User: The target is a Dabb family protein, with this sequence: MIRHCVLFKWNDEVDDAKRAAFLEGLAELLETHEAVRSYAHGADAAINAGNHDYAVTVDFDDEAGFVSYRDDAGHQAFIASRVRPILAERAAVQFEY

The starting nanobody, numbered sequentially along its chain, is: QVQLVESGGGSVQAGGSLRLSCAASGKTSSLQTMGWFRQAPGKEREGVAALSTRFGRTYYADSVKGRFTVSLDNAKNTVYLQMNSLKPEDTALYYCAAATYFSRDWPSEELYGYWGQGTQVTVSA

Computed backbone of the complex, before any changes:
Amino acid sequence: MIRHCVLFKWNDEVDDAKRAAFLEGLAELLETHEAVRSYAHGADAAINAGNHDYAVTVDFDDEAGFVSYRDDAGHQAFIASRVRPILAERAAVQFEY
Amino acid sequence: QVQLVESGGGSVQAGGSLRLSCAASGKTSSLQTMGWFRQAPGKEREGVAALSTRFGRTYYADSVKGRFTVSLDNAKNTVYLQMNSLKPEDTALYYCAAATYFSRDWPSEELYGYWGQGTQVTVSA
Repeated sequence: MIRHCVLFKWNDEVDDAKRAAFLEGLAELLETHEAVRSYAHGADAAINAGNHDYAVTVDFDDEAGFVSYRDDAGHQAFIASRVRPILAERAAVQFEY
Repeated sequence: QVQLVESGGGSVQAGGSLRLSCAASGKTSSLQTMGWFRQAPGKEREGVAALSTRFGRTYYADSVKGRFTVSLDNAKNTVYLQMNSLKPEDTALYYCAAATYFSRDWPSEELYGYWGQGTQVTVSA
């Protein structure tokens, strides 16, 4: 299986409406894309200073499933409209398990 | 740790209604799925309904669609199962369950790390 992990740090343009729009788009993507087997996500718990603001993990059966998700037009549109405008930093890893 | 406590079970005549409650306590902010399972006498435990706590989407077994409704009160960390148009075959021990992630395989017991003690529902003909 493949676990895709992504961390976001928001820029100064973020507000409550844009957070809500991000979550709405994320829900549509993760709940409707056929390759997504499972997911977890959440805001940083504010235990340590200097962390990123939001994390998403997504599980796929294999690399082909992840690539289908990565290259999906709906996924790319979500990133362009709901993520990129509020994004300062992004980090990602995919690991096999 | 998360603790789950069910309530609201009881006896009712066919066609009646019951509402089950499952109060969650502890590290409830870690939960991303909450659901209901049931086990009838002599049968395997089966998934009844589930809810993704982050998105509020709901999922149902075919046998209960249109009759049962799962909902979440975030302020009280409580999930409900409203059971309408009850049938004798709905008689079972009902369990609340929770997980720290969501999966499309939501009826699978192995996905859930936290379980309540169960509450009995008995539906008379």

Expert: Every structure and binding outcome discussed here is a computational prediction rather than a measurement.

User: If the binder's Arg104 is swapped to Trp, does predicted binding suffer?

Expert: Yes, it is predicted to suffer badly. Arg104, in CDR3, hydrogen-bonds to the target's backbone at Glu31, His33 and Val36, where a helix runs into a loop, and pairs backbone to backbone with target Arg37. With Trp, the binder has no reliable placement. A bulky ring probably cannot replace arginine's spread of hydrogen-bond donors. The starting design remains the incumbent, the best design so far.

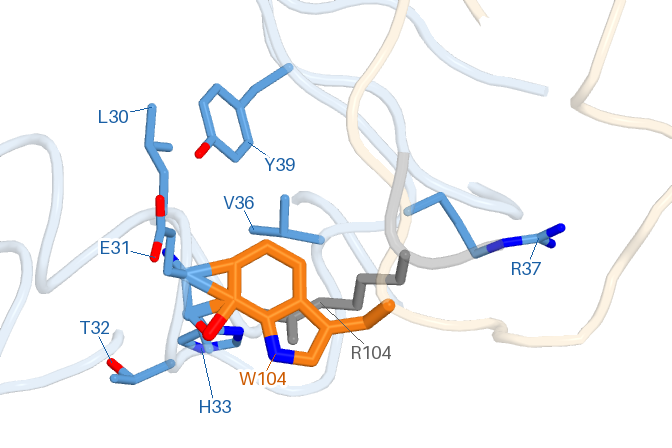
Binder Arg104 to Trp, with the old side chain gray, the new one orange, and target residues including Glu31, His33, Val36 and Arg37 blue. These views use one predicted model apiece and draw its polar contacts as dashes; the description keeps to bonds found in a majority of the models.

User: Suppose the binder carries Asp105 to Ile. Is it expected to be a poorer binder?

Expert: Yes, a far poorer one in the prediction, so the swap is dropped. This CDR3 aspartate only grazes target Arg37, yet the mutant has no dependable docked position. So faint a contact does not explain the loss.

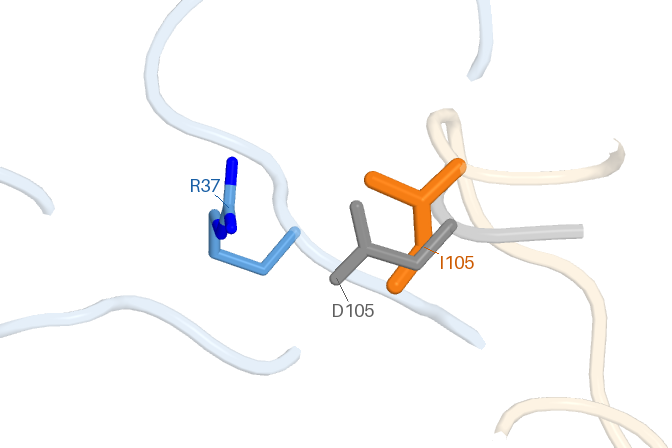
Binder Asp105 to Ile, shown with target Arg37.

User: Does Arg57 to Ser in the binder give the target a stronger predicted partner than the incumbent?

Expert: No, a roughly equivalent one is predicted. Arg57, in CDR2, forms salt bridges with Glu28 and Glu31 on the target's helix. Ser gives those up but hydrogen-bonds to Glu31, while binder Phe55 gains packing on target Thr32 and binder Phe102 on target Glu31. These gains may offset the lost charge pairing. The incumbent keeps Arg57.

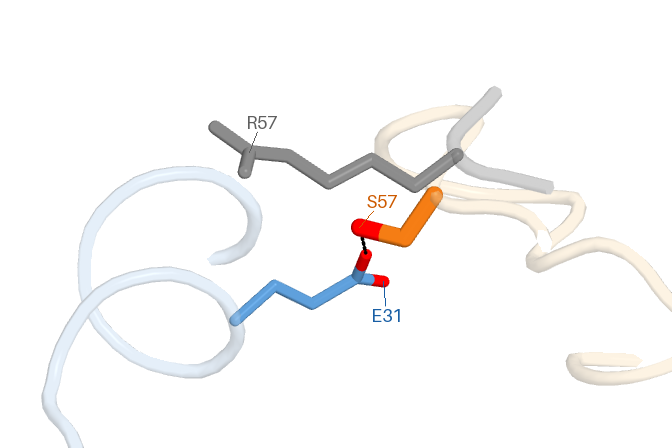
Binder Arg57 to Ser beside target Glu31, with the old binder laid onto the new pose.

User: Could Phe102 to Leu cost the binder some of its modelled grip?

Expert: Yes, the modelled grip loosens greatly. Phe102, in CDR3, rests against Tyr39 on a target strand, and their backbones hydrogen-bond. Leu could in principle keep that bond, but the mutant cannot be placed with confidence, which suggests that the ring matters. Phe stays.

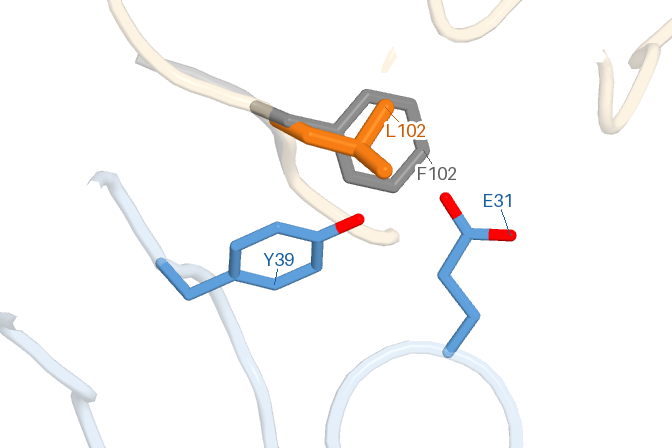
Binder Phe102 to Leu, shown with target Glu31 and Tyr39.

User: Is Arg104 to Asp an upgrade for the binder?

Expert: No, it is a steep predicted downgrade, and Arg stays. No trustworthy complex emerges to replace the one in which arginine bonds to the target's backbone. Asp is short, negative and unable to donate side-chain hydrogen bonds to carbonyl oxygens. Taken with the Trp mutant, this suggests a site suited to a long, positive donor.

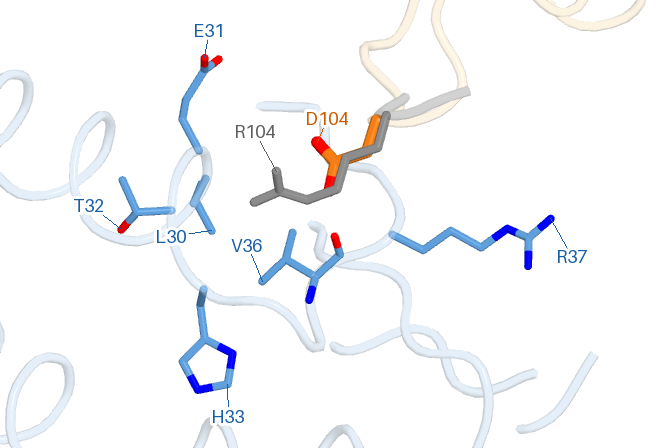
Binder Arg104 to Asp, with the mutant laid onto the earlier design's pose near target Glu31, His33, Val36 and Arg37.

User: If the binder's Gln32 is swapped to Phe, does computed binding suffer?

Expert: No, computed binding actually improves. Gln32, in CDR1, touches target Ala40 and hydrogen-bonds to the backbone of target His41. Phe loses that bond but lies along Tyr39, Ala40 and His41 of the same strand. Broader packing over a methyl group and neighbouring rings seems worth more than the polar contact. This mutant becomes the incumbent.

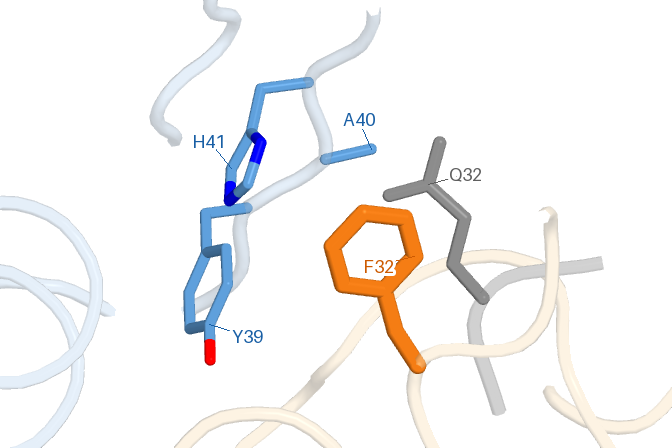
Binder Gln32 to Phe, shown with target Tyr39, Ala40 and His41.

User: Suppose Tyr101 to Arg is added. Does the incumbent become a poorer binder in the prediction?

Expert: No, it is predicted to be a better one. Tyr101, in CDR3, sits against target Ser38 and Ala40. Arg lies on target Tyr39 and Ala40 and reaches further across the strands, hydrogen-bonding to target Thr57 and forming a salt bridge with target Asp59. These links apparently outweigh the nearby positive charge of target Arg3. Arg101 is carried forward with Phe32.

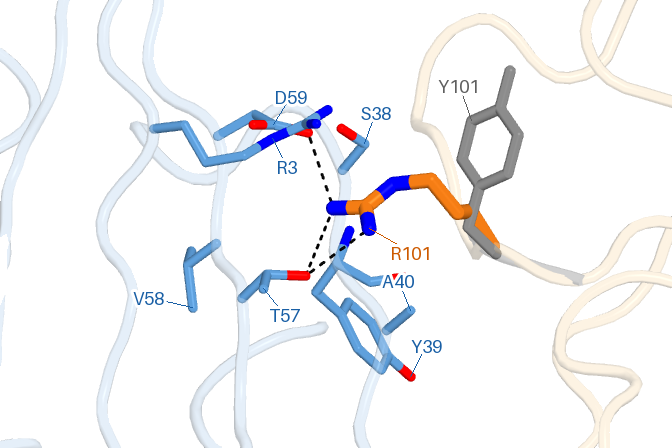
Binder Tyr101 to Arg, shown with target residues including Arg3, Tyr39, Ala40, Thr57 and Asp59.

User: On this incumbent, does Phe102 to Leu give the target a stronger predicted partner?

Expert: No, a much weaker one is predicted, and Phe stays. Leu keeps the packing on target Glu31 and Tyr39 and the backbone bond to Tyr39, and binder Ser103 even gains contacts with target Arg37 and Ser38. However, binder Arg104 loses its bond to the backbone of target Glu31. These shifts do not readily account for so large a drop.

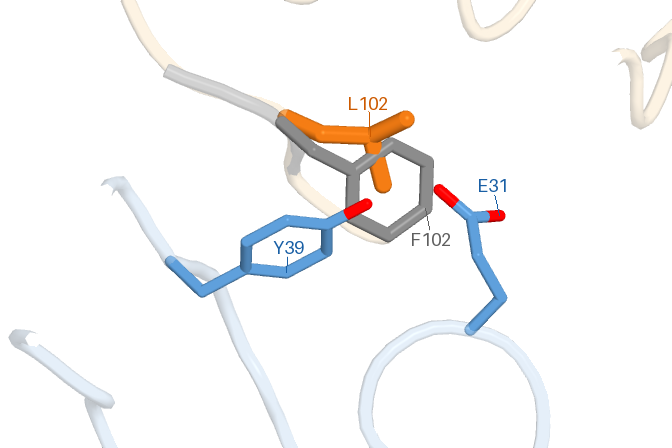
Binder Phe102 to Leu, with target Glu31 and Tyr39 alongside.

User: Could Ser52 to Asp cost the binder some of its expected grip?

Expert: Yes, the expected grip loosens sharply. Ser52, in CDR2, hydrogen-bonds to target Glu31. Asp bonds to target Tyr39 instead and puts a negative charge beside Glu31, which probably repels it. Binder Phe55 also comes away from target Glu28 and Thr32, and binder Phe102 from target Glu31. The swap is discarded.

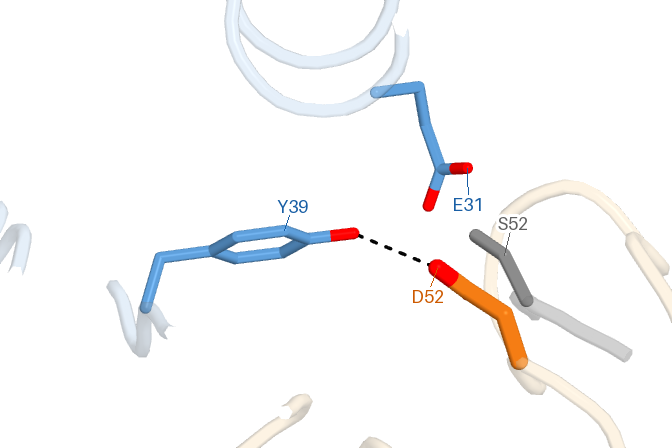
Binder Ser52 to Asp, shown with target Glu31 and Tyr39.

User: Is Ser52 to Ile an upgrade for the binder?

Expert: No, it is a large computed downgrade, so Ser stays. Ile cannot make serine's hydrogen bond to target Glu31 and only brushes target Tyr39. Binder Phe55 leaves the target's Glu28, Glu31 and Thr32 for His41, while binder Arg57 gains packing on target Ala27 and a salt bridge with Glu31. Since Ile is uncharged, extra bulk may be enough to unseat this loop.

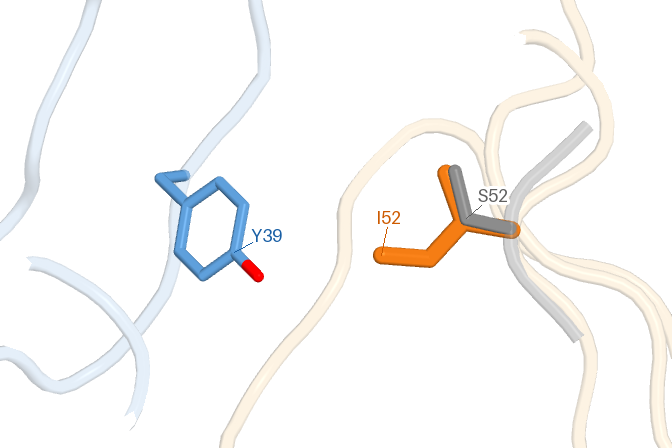
Binder Ser52 to Ile near target Tyr39, with the old binder laid onto the new pose.

User: If the binder's Phe55 is swapped to Arg, does modelled binding suffer?

Expert: No, modelled binding holds about steady. Phe55, in CDR2, covers Ala27, Glu28, Glu31 and Thr32 on the target's helix. Arg keeps all but Thr32, and binder Ser103 picks up contacts with target Arg37 and Ser38. No salt bridge appears despite the nearby glutamates, so arginine's long chain seems simply to stand in as packing surface. The incumbent keeps Phe55.

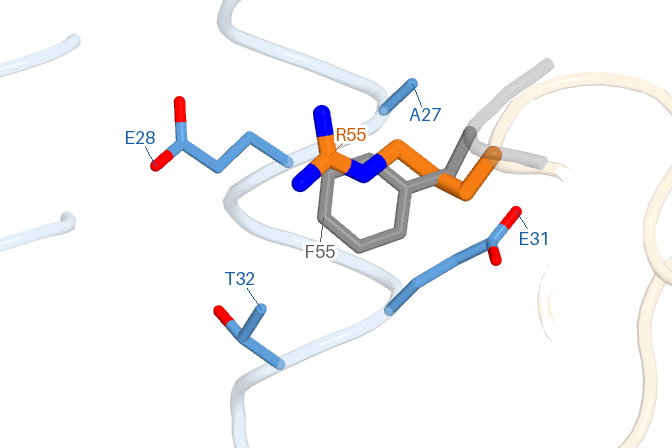
Binder Phe55 to Arg, shown with target Ala27, Glu28, Glu31 and Thr32.

User: Suppose the binder has Phe102 to Val. Is it predicted to be a poorer binder?

Expert: Yes, a poorer one is predicted, and Phe stays. Val retains the packing and backbone bond with target Tyr39 but no longer touches target Glu31, probably because it is too short. Binder Arg104 trades its bond to the target's backbone at Glu31 for one at Glu34 and comes near the like charge of target Arg37. New packing of binder Ser103 on target Ser38 apparently cannot compensate.

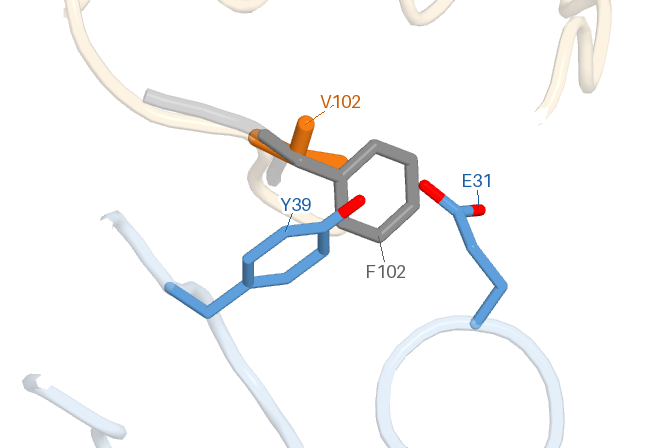
Binder Phe102 to Val, shown with target Glu31 and Tyr39.

User: Does Phe32 to Tyr in the binder give the target a stronger computed partner?

Expert: No, the computed partner is weaker. Tyr keeps the packing on target Tyr39, Ala40 and His41 and adds hydrogen bonds to the side chain and backbone of His41. The backbone of binder Phe55 also gains a bond to target Glu31. The contacts leave the loss unexplained, though stripping water from a hydroxyl can cost more than its new bonds repay. Phe32 stays.

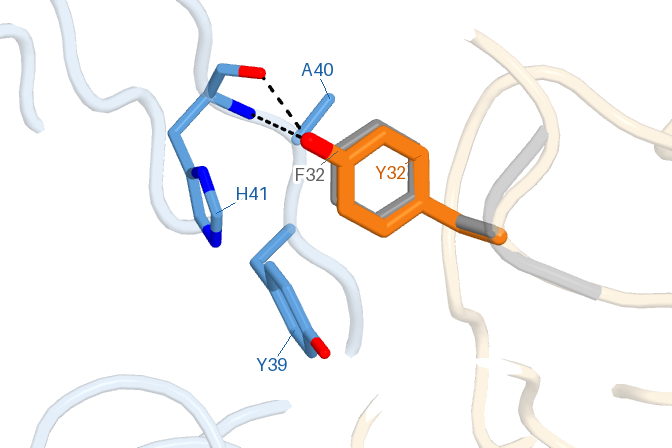
Binder Phe32 to Tyr, shown with target Tyr39, Ala40 and His41.

User: Could Ser52 to Gly cost the binder some of its predicted grip?

Expert: No, the predicted grip tightens. Gly gives up serine's hydrogen bond and hardly meets target Glu31, but the backbones of binder Phe55, Gly56 and Arg57 now all bond to that glutamate. Removing the side chain plausibly lets the carboxylate settle among the loop's amide groups. Binder Arg104 loses its bond to the backbone of target Glu31, so that bond appears dispensable. Gly52 joins the incumbent.

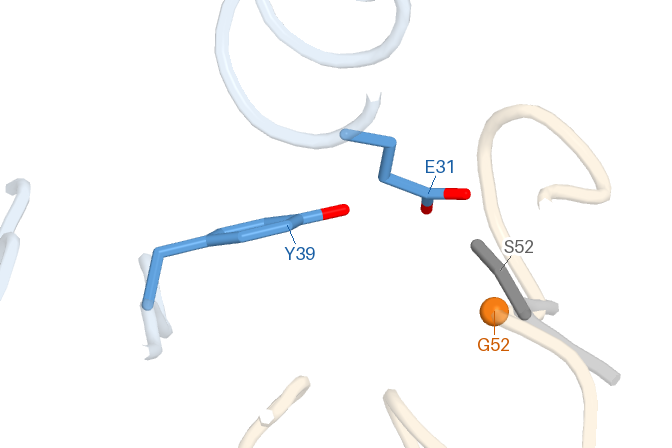
Binder Ser52 to Gly, shown with target Glu31 and Tyr39.

User: With Gly52 in place, is Phe102 to Val an upgrade for the binder?

Expert: No, it is a severe predicted downgrade. Val again holds target Tyr39 and loses target Glu31. Binder Arg104 gains a bond to the backbone of target Glu34, but the backbone bonds from binder Phe55, Gly56 and Arg57 to Glu31 all disappear. The ring in CDR3 may therefore help hold that glutamate where CDR2 can reach it. The incumbent is unchanged.

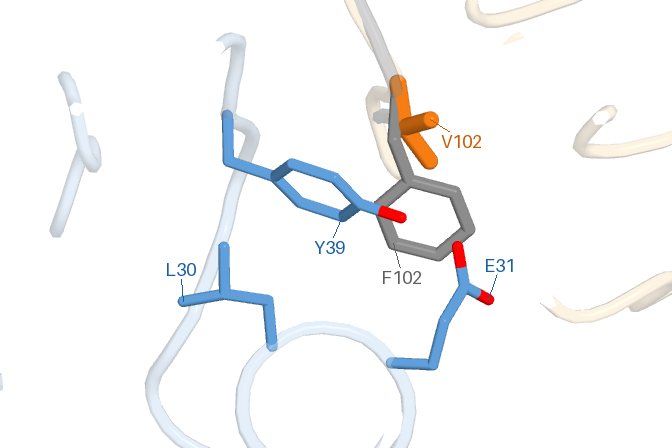
Binder Phe102 to Val, shown with target Leu30, Glu31 and Tyr39.

User: If the binder's Gly52 is swapped to Tyr, is binding expected to suffer?

Expert: Yes, it is expected to suffer heavily, so Gly stays. Tyr gains packing on target Tyr39, but binder Gly56 and Arg57 lose their backbone bonds to target Glu31, and binder Phe55 loses touch with target Thr32. Along with the Asp and Ile mutants, this suggests that position 52 needs to leave room for the glutamate.

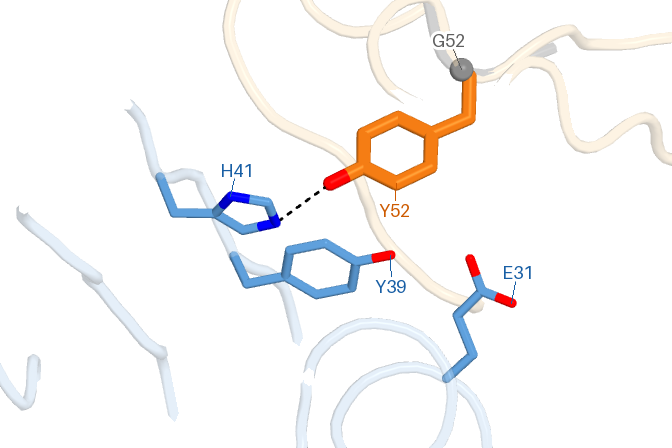
Binder Gly52 to Tyr near target Glu31, Tyr39 and His41, with the old binder laid onto the new pose.

User: Suppose the binder carries Phe102 to Tyr. Is it modelled as a poorer binder?

Expert: No, it is modelled as about as good as before. Tyr preserves the packing on target Glu31 and Tyr39 and the backbone bond with Tyr39. Set against Leu and Val, this points to the aromatic ring as the useful feature, with the hydroxyl adding little. The incumbent keeps Phe102.

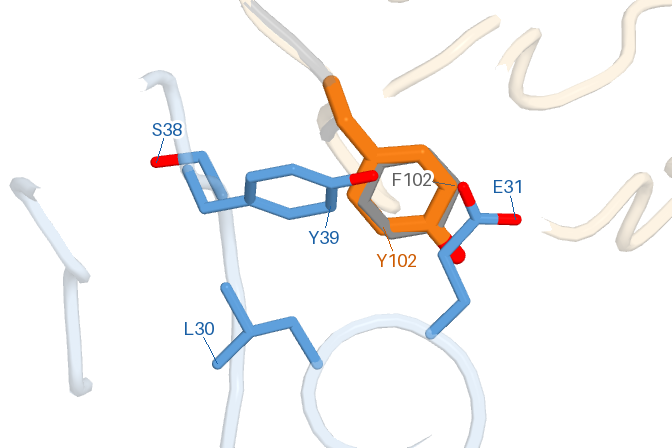
Binder Phe102 to Tyr, shown with target Leu30, Glu31, Ser38 and Tyr39.

User: Which design comes out best overall?

Expert: The binder combining Gln32 to Phe, Ser52 to Gly and Tyr101 to Arg. It is predicted to bind far better than the start, with a confidently modelled interface.

Its sequence is: QVQLVESGGGSVQAGGSLRLSCAASGKTSSLFTMGWFRQAPGKEREGVAALGTRFGRTYYADSVKGRFTVSLDNAKNTVYLQMNSLKPEDTALYYCAAATRFSRDWPSEELYGYWGQGTQVTVSA

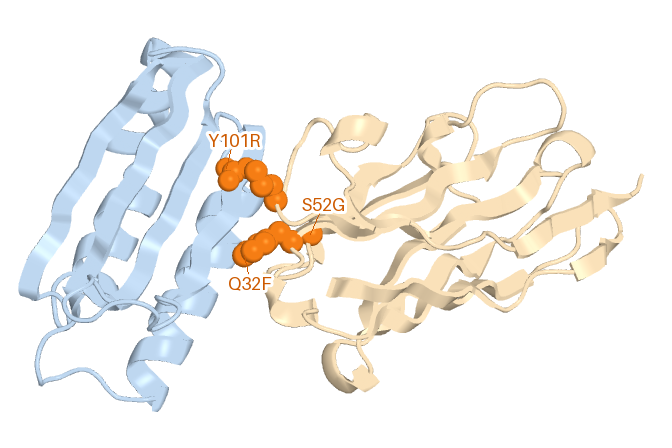
The whole final complex, with the target pale blue, the binder pale orange, and side chains that differ from the start as orange spheres.

User: What does this target want from a binder?

Expert: The predictions favor a binder that holds both the target's helix around Glu31 and its strand from Arg37 to His41. In the binder's CDR3, they favor Arg101 reaching target Thr57 and Asp59, an aromatic Phe or Tyr at 102 against target Glu31 and Tyr39, and Arg104 bonding to the target's backbone just past the helix. In CDR1 they favor Phe32 lying along the strand. In CDR2 they favor Gly52, which seems to open the loop's backbone to target Glu31. Binder positions 55 and 57 look more forgiving, tolerating Arg and Ser respectively, at least with Ser52 present.

The predictions disfavor bulk or negative charge at binder position 52, Leu or Val at 102, Trp or Asp at 104, and Tyr in place of Phe32, despite its extra hydrogen bonds. They also favor keeping binder Asp105 over Ile, even though it scarcely meets the target.